A binder for this site must cover greasy side chains on a helix and neighboring strands while satisfying the polar backbone and charged groups around them. The target is a HicB-like antitoxin domain-containing protein from Secundilactobacillus malefermentans, and the binder is an 80-residue miniprotein. All structures and binding effects here are computed, not measured.

Target sequence: MQNDMVSYPAVLTPLENDHFLISFPDIPGAFATAPCLSDAFSLAVDTLGSALLDRPNLPLPSDPPKNQFGPDGSLTILISVDLTHVA

Starting binder: SEEQLRRGRRAYEENPELVKDAPPSFMSLEIPNKDGNPAYIFIFQRKDGSFAILMDGFEGYSEEEVERIRRKVEEALRRR

Backbone model:
Amino acid sequence: MQNDMVSYPAVLTPLENDHFLISFPDIPGAFATAPCLSDAFSLAVDTLGSALLDRPNLPLPSDPPKNQFGPDGSLTILISVDLTHVA
Amino acid sequence: SEEQLRRGRRAYEENPELVKDAPPSFMSLEIPNKDGNPAYIFIFQRKDGSFAILMDGFEGYSEEEVERIRRKVEEALRRR
């Protein structure tokens, strides 16, 4: 089937220079920085997909928090990738 | 959550004219709703870098409210 979608929370954390840190709490080492929010969204998909391709076993995804906004101004979103289309 | 994944997949499948050549991978946001009915925003990126924004669960919102939220999301994605 072509429905091998997986979902993980991603945390977008604003940085001092108007950049964003994209991190995945369930996937150590999966992070990136982006110069604006739109690049952060697109980079999050690519970062997650690449990190999953490098692993023999997929970590269990955490549930996102009920409040998507963190006390530090971070935003938690859900990133869903199709493993059959990850380059 | 499984519900966000299921709804995002359905939004992709039901809106080929909007998603066009975007791969099925997506980002989703759940909008907090004091009425107890969650609303979702699904974002797909087409190959030219533009975004398809699909909103689900907004039945209790007026068209003006939905459009305002959509424009806020579009504005956020345009900032560079």

What follows from the binder mutations Leu5→Thr and Glu30→Gln? Leu5, in the first helix, rests on target Met5, while Glu30, in the first strand, grazes target Gln68. Predicted affinity increases greatly, and this becomes the working design. Thr5 keeps the Met5 contact and hydrogen-bonds to target Ser7, while Gln30's backbone bonds to Gln68. Better polar pairing may help, but neither mutation is isolated.

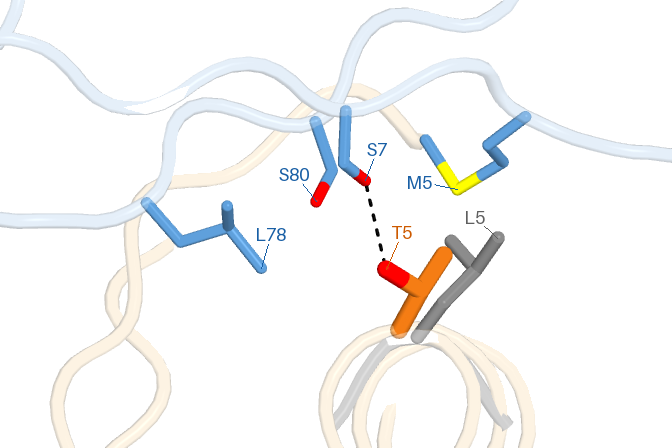
Leu5→Thr near target Met5 and Ser7, with the old side chain gray, the new one orange and target residues blue. These views use one predicted model apiece and draw its polar contacts as dashes; a bond that most other predictions lack is treated as absent in the text.

How do Arg9→Tyr and Ala76→Asn fare? Arg9 forms a salt bridge with target Asp4, and Ala76, in the second helix, brushes target Leu37. The variant is predicted to bind worse and is dropped. Tyr9 lies against target Met1 and Met5, perhaps a poor exchange for a charge pair; Asn76 remains peripheral.

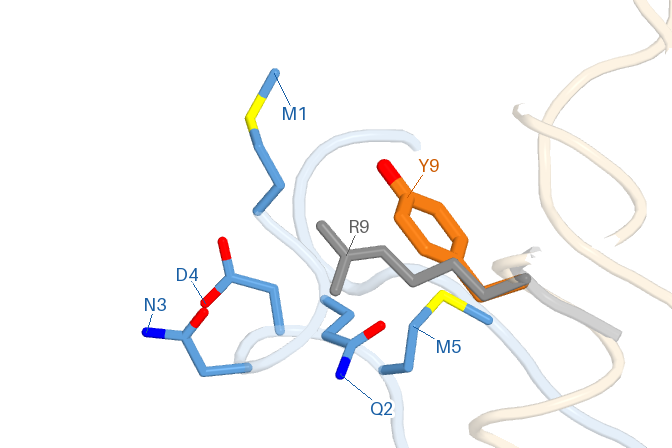
Arg9→Tyr near target Met1, Asp4 and Met5.

What about Met27→Val alone? This first-strand methionine contacts target Phe41, Ile77 and Ile79. The variant is expected to be a stronger binder and becomes the working design. Valine keeps all three partners, and binder Gln45 gains a hydrogen bond to target Ser42. A compact, branched side chain probably suits both the strand and this hydrophobic patch.

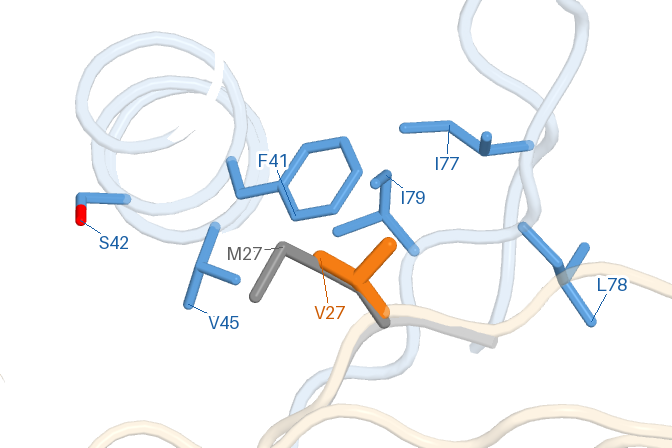
Met27→Val near target Phe41, Ile77 and Ile79.

Do Thr5→Met and Pro23→Ser matter? Thr5 contacts target Met5 and Ser7, and the loop residue Pro23 skims target His85. Predicted affinity holds about level, so the working design stays. The new methionine touches target Met5 and Val6, possibly offsetting the lost Ser7 bond, while Ser23 has no lasting partner.

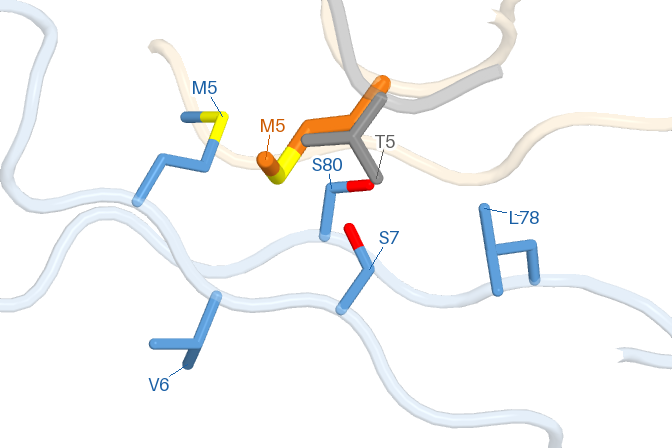
Thr5→Met near target Met5, Val6 and Ser7.

What happens with Gln4→Arg, Ser25→Asn, Phe26→His and Leu29→Phe together? Gln4 leans on target Leu78, and Ser25, in the loop, bonds to target Asp82's backbone. In the strand, Phe26 touches target Met5 and pairs backbones with Ser80, while Leu29 grazes target Gln68 and Ile77. The variant comes out ahead in the prediction and is carried forward. Asn25 adds packing against target Val45 and Val81; the other three keep their predecessors' contacts. That packing may contribute, though credit cannot be divided.

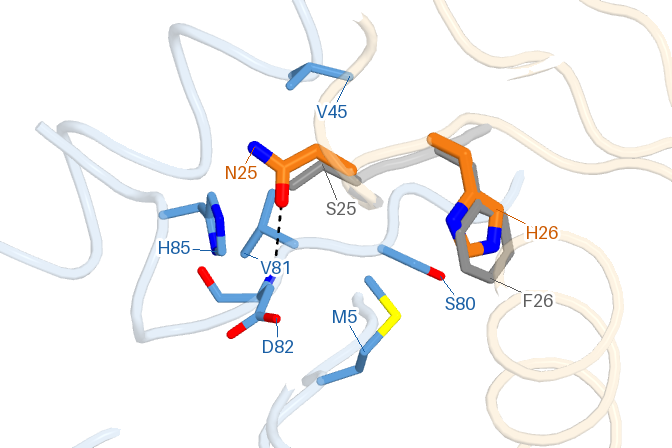
Phe26→His and Ser25→Asn near target Met5, Ser80, Val81 and Asp82.

Where do Thr5→Ser, His26→Phe, Phe51→Met and Arg80→Lys lead? Thr5 and His26 hold the contacts just described, Phe51 in the third strand covers target Ser38, and the terminal Arg80 meets target Cys36 and Asp39. Predicted binding is essentially unchanged, and the variant is set aside. Ser5 keeps only the Ser7 bond, Phe26 and Met51 preserve their contacts, and Lys80 loses the Asp39 salt bridge. A new bond from binder Asn25 to target His85's backbone may compensate.

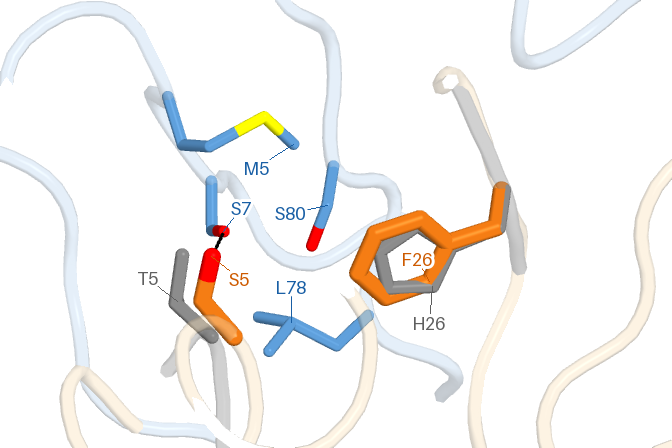
His26→Phe and Thr5→Ser near target Met5, Ser7 and Ser80.

Is anything altered by Phe29→Leu and Val66→Ile? Phe29 only brushes target Gln68 and Ile77, and Val66, in the second helix, has no steady partner. The prediction hardly moves, so neither is kept. Leu29 settles against target Leu75 and Ile77, apparently with little net effect, and Ile66 stays off the interface.

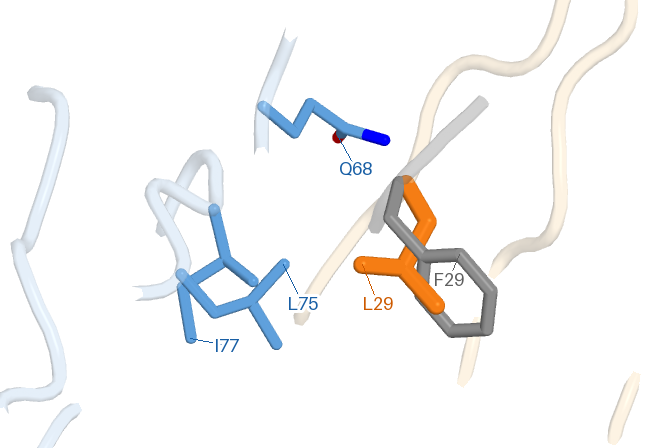
Phe29→Leu near target Leu75 and Ile77.

What comes of Arg4→Tyr and Ile43→Tyr? Arg4 lies on target Leu78, and Ile43, in the second strand, on target Phe41. Predicted affinity decreases, and both are discarded. Tyr4 adds target Pro64 and Tyr43 bonds to target Ser42, but binder Phe51 loses target Ser38. The larger ring at 43 may crowd the interface.

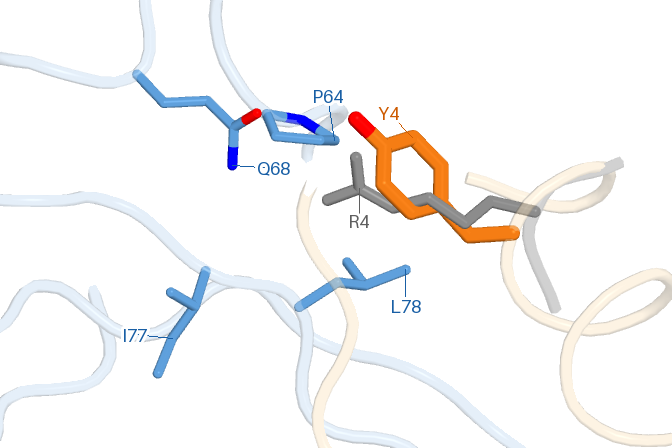
Arg4→Tyr near target Pro64 and Leu78.

How about Glu13→Val with Phe51→Ala? Glu13, in the first helix, skims target Met1, and Phe51 covers target Ser38. The variant is expected to bind about equally well and is not adopted. Neither new residue holds a contact, and binder Leu77 loses its backbone bond to Ser38 while gaining target Leu37. Phe51's ring therefore seems dispensable.

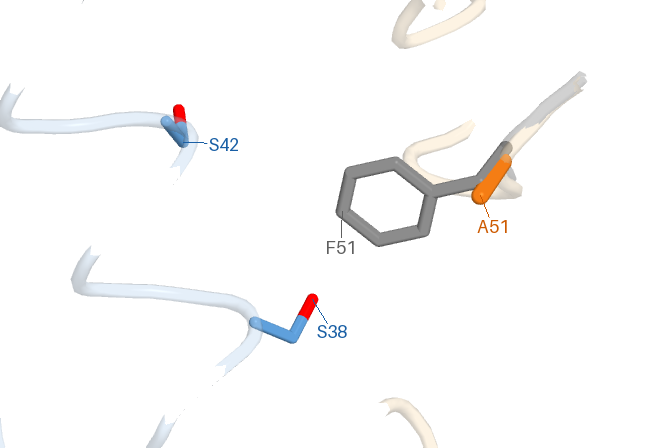
Phe51→Ala near target Ser38 and Ser42.

What do Ser1→Thr and Arg4→Lys do? The N-terminal Ser1 grazes target Asp63, Pro64 and Leu78, and Arg4 rests on Leu78. The variant falls far behind in the prediction and is dropped. Both new residues pack against Leu78, so the contacts leave the decline unexplained.

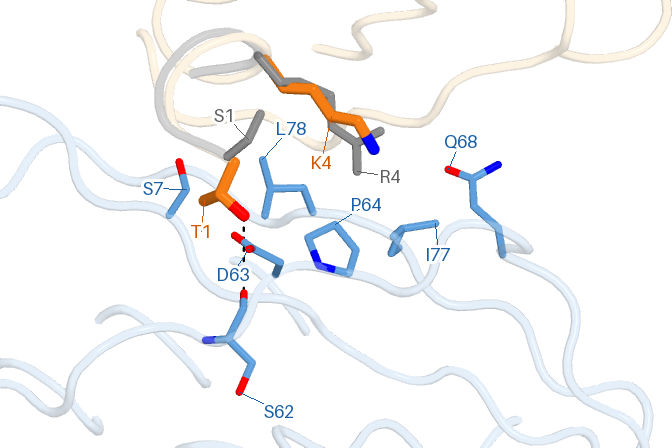
Ser1→Thr and Arg4→Lys near target Asp63, Pro64 and Leu78.

What if Phe29→Leu accompanies Ile31→Ala? Phe29 lightly touches target Gln68 and Ile77, while Ile31, further along the strand, has no regular partner. This variant is more likely to bind, by the model, and becomes the working design. Leu29 contacts Ile77, and binder Gln30 now packs on Gln68 and bonds to target Lys66's backbone. Since Leu29 brought no gain with Ile66, the small Ala31, though itself out of contact, may let the strand settle.

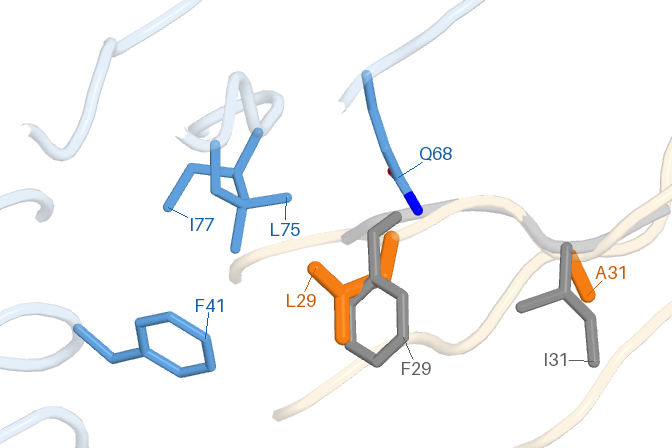
Phe29→Leu and Ile31→Ala near target Gln68 and Ile77.

How does the design respond to Asn25→Met and Gln45→Ser? Asn25 touches target Val45 and Val81 and bonds to the backbones of Asp82 and His85; Gln45, in the second strand, bonds to target Ser42. A weaker binder is expected, so the working design stands. Met25 still packs but makes no hydrogen bonds, and Ser45 scarcely reaches Ser42. Losing these polar links is the likely cost.

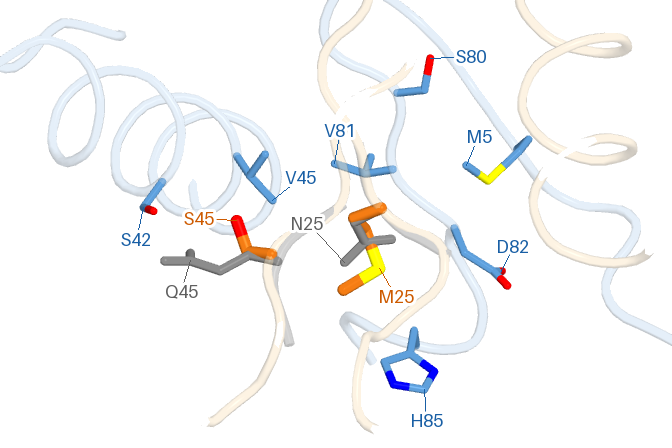
Asn25→Met and Gln45→Ser near target Ser42, Asp82 and His85.

What does Ser1→Thr do by itself? Ser1 still hovers near target Asp63, Pro64 and Leu78. Predicted affinity decreases, and serine stays. Thr1 bonds to Asp63 and touches Leu78, but binder Gln30 loses its packing on target Gln68, perhaps reflecting a shifted fit. Threonine may thus account for part of the earlier decline alongside Lys4.

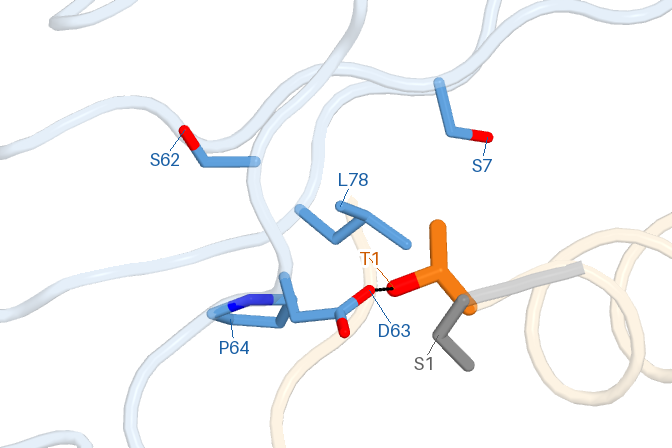
Ser1→Thr near target Asp63 and Leu78.

What results from Val27→Trp and Leu77→Ser? Val27 sits on target Phe41, Ile77 and Ile79. Binder Leu77, in the second helix, covers target Ser38 and Phe41 and bonds to Ser38 through its backbone. The variant is predicted to bind far worse and is discarded. Trp27 trades Ile79 for target Val45, Ser77 barely reaches Ser38, and binder Ile43 loses Phe41. Excess bulk at one position and too little at the other probably disrupt the hydrophobic center.

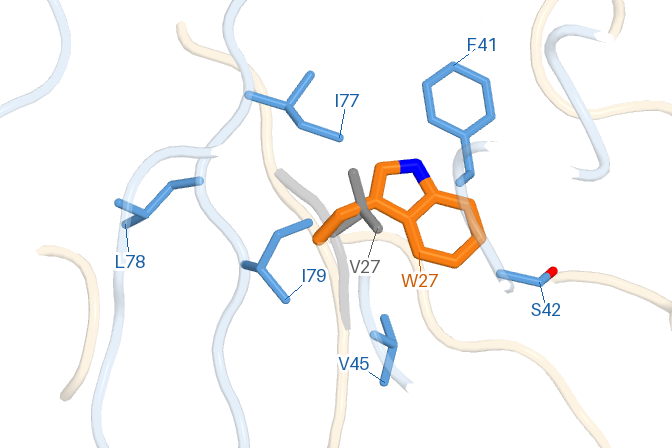
Val27→Trp near target Phe41, Val45, Ile77 and Ile79.

How do Arg4→Leu and Asn25→Ala compare? Arg4 contacts target Leu78, while Asn25 packs on two target valines and bonds to the Asp82 and His85 backbones. The variant comes out behind in the prediction and is not kept. Leu4 retains Leu78, but Ala25 touches only target Val81, again suggesting that asparagine's hydrogen bonds matter.

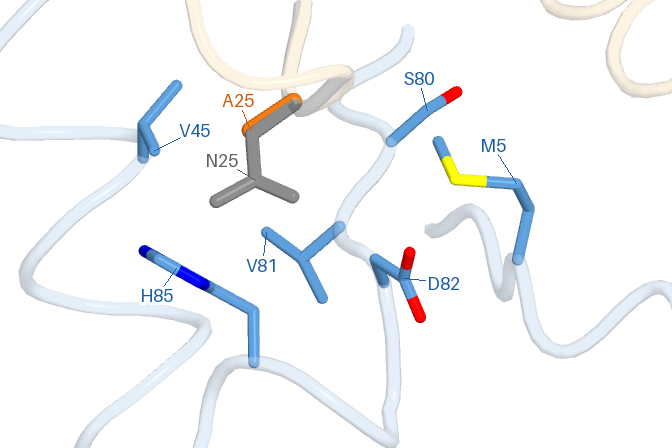
Asn25→Ala near target Val81, Asp82 and His85.

What is the effect of Asn25→Glu, Gln30→Asn, Ala76→Gly and Leu77→His? Asn25 bonds to target Asp82 and His85, Gln30 to target Lys66 and Gln68, Ala76 brushes target Leu37, and Leu77 covers target Ser38 and Phe41. Predicted affinity drops sharply, and the working design remains. Glu25 keeps hydrogen bonds but brings negative charge beside Asp82, Asn30 loses Lys66, and His77 loses its packing. Gly76 may also loosen the helix, and any of these could contribute.

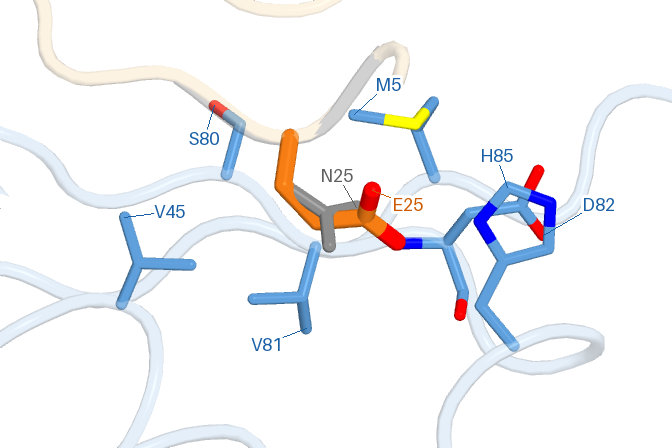
Asn25→Glu near target Asp82 and His85.

The best design overall, predicted to bind far better than the start, carries Gln4→Arg, Leu5→Thr, Ser25→Asn, Phe26→His, Met27→Val, Glu30→Gln and Ile31→Ala.

Final binder: SEERTRRGRRAYEENPELVKDAPPNHVSLQAPNKDGNPAYIFIFQRKDGSFAILMDGFEGYSEEEVERIRRKVEEALRRR

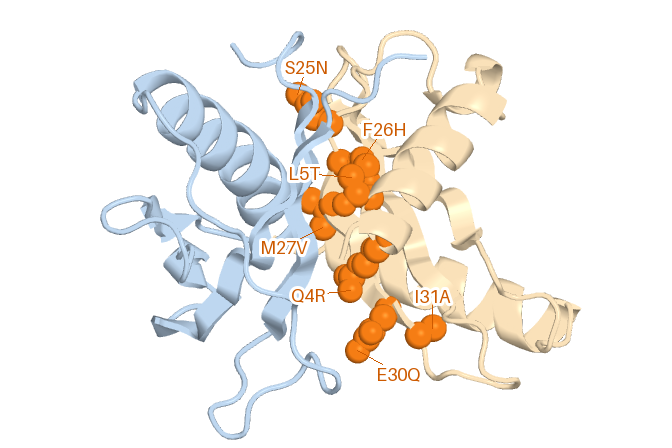
The final complex, with the target pale blue, the binder pale orange and side chains that differ from the start as orange spheres.

The predictions favor a binder strand whose residues 26 and 28 pair backbones with target Ser80 and Leu78. Beside it, target Phe41, Ile77 and Ile79 suit aliphatic side chains: binder Val27, the clearest single gain, supported by Leu29, Ile43 and Leu77. At the edges, they favor neutral amides, with binder Asn25 at the target's Asp82 and His85 backbones, Gln30 at Lys66 and Gln68, and Gln45 at Ser42. Binder Arg4, Arg9 and a small residue at 31 appear worth keeping, though none was tested alone, while positions 5, 26 and 51 tolerate alternatives.

The predictions argue against threonine at binder position 1 and, judging from combined mutations, against large rings at 27 or 43, polar replacements for Leu77, and negative charge beside target Asp82.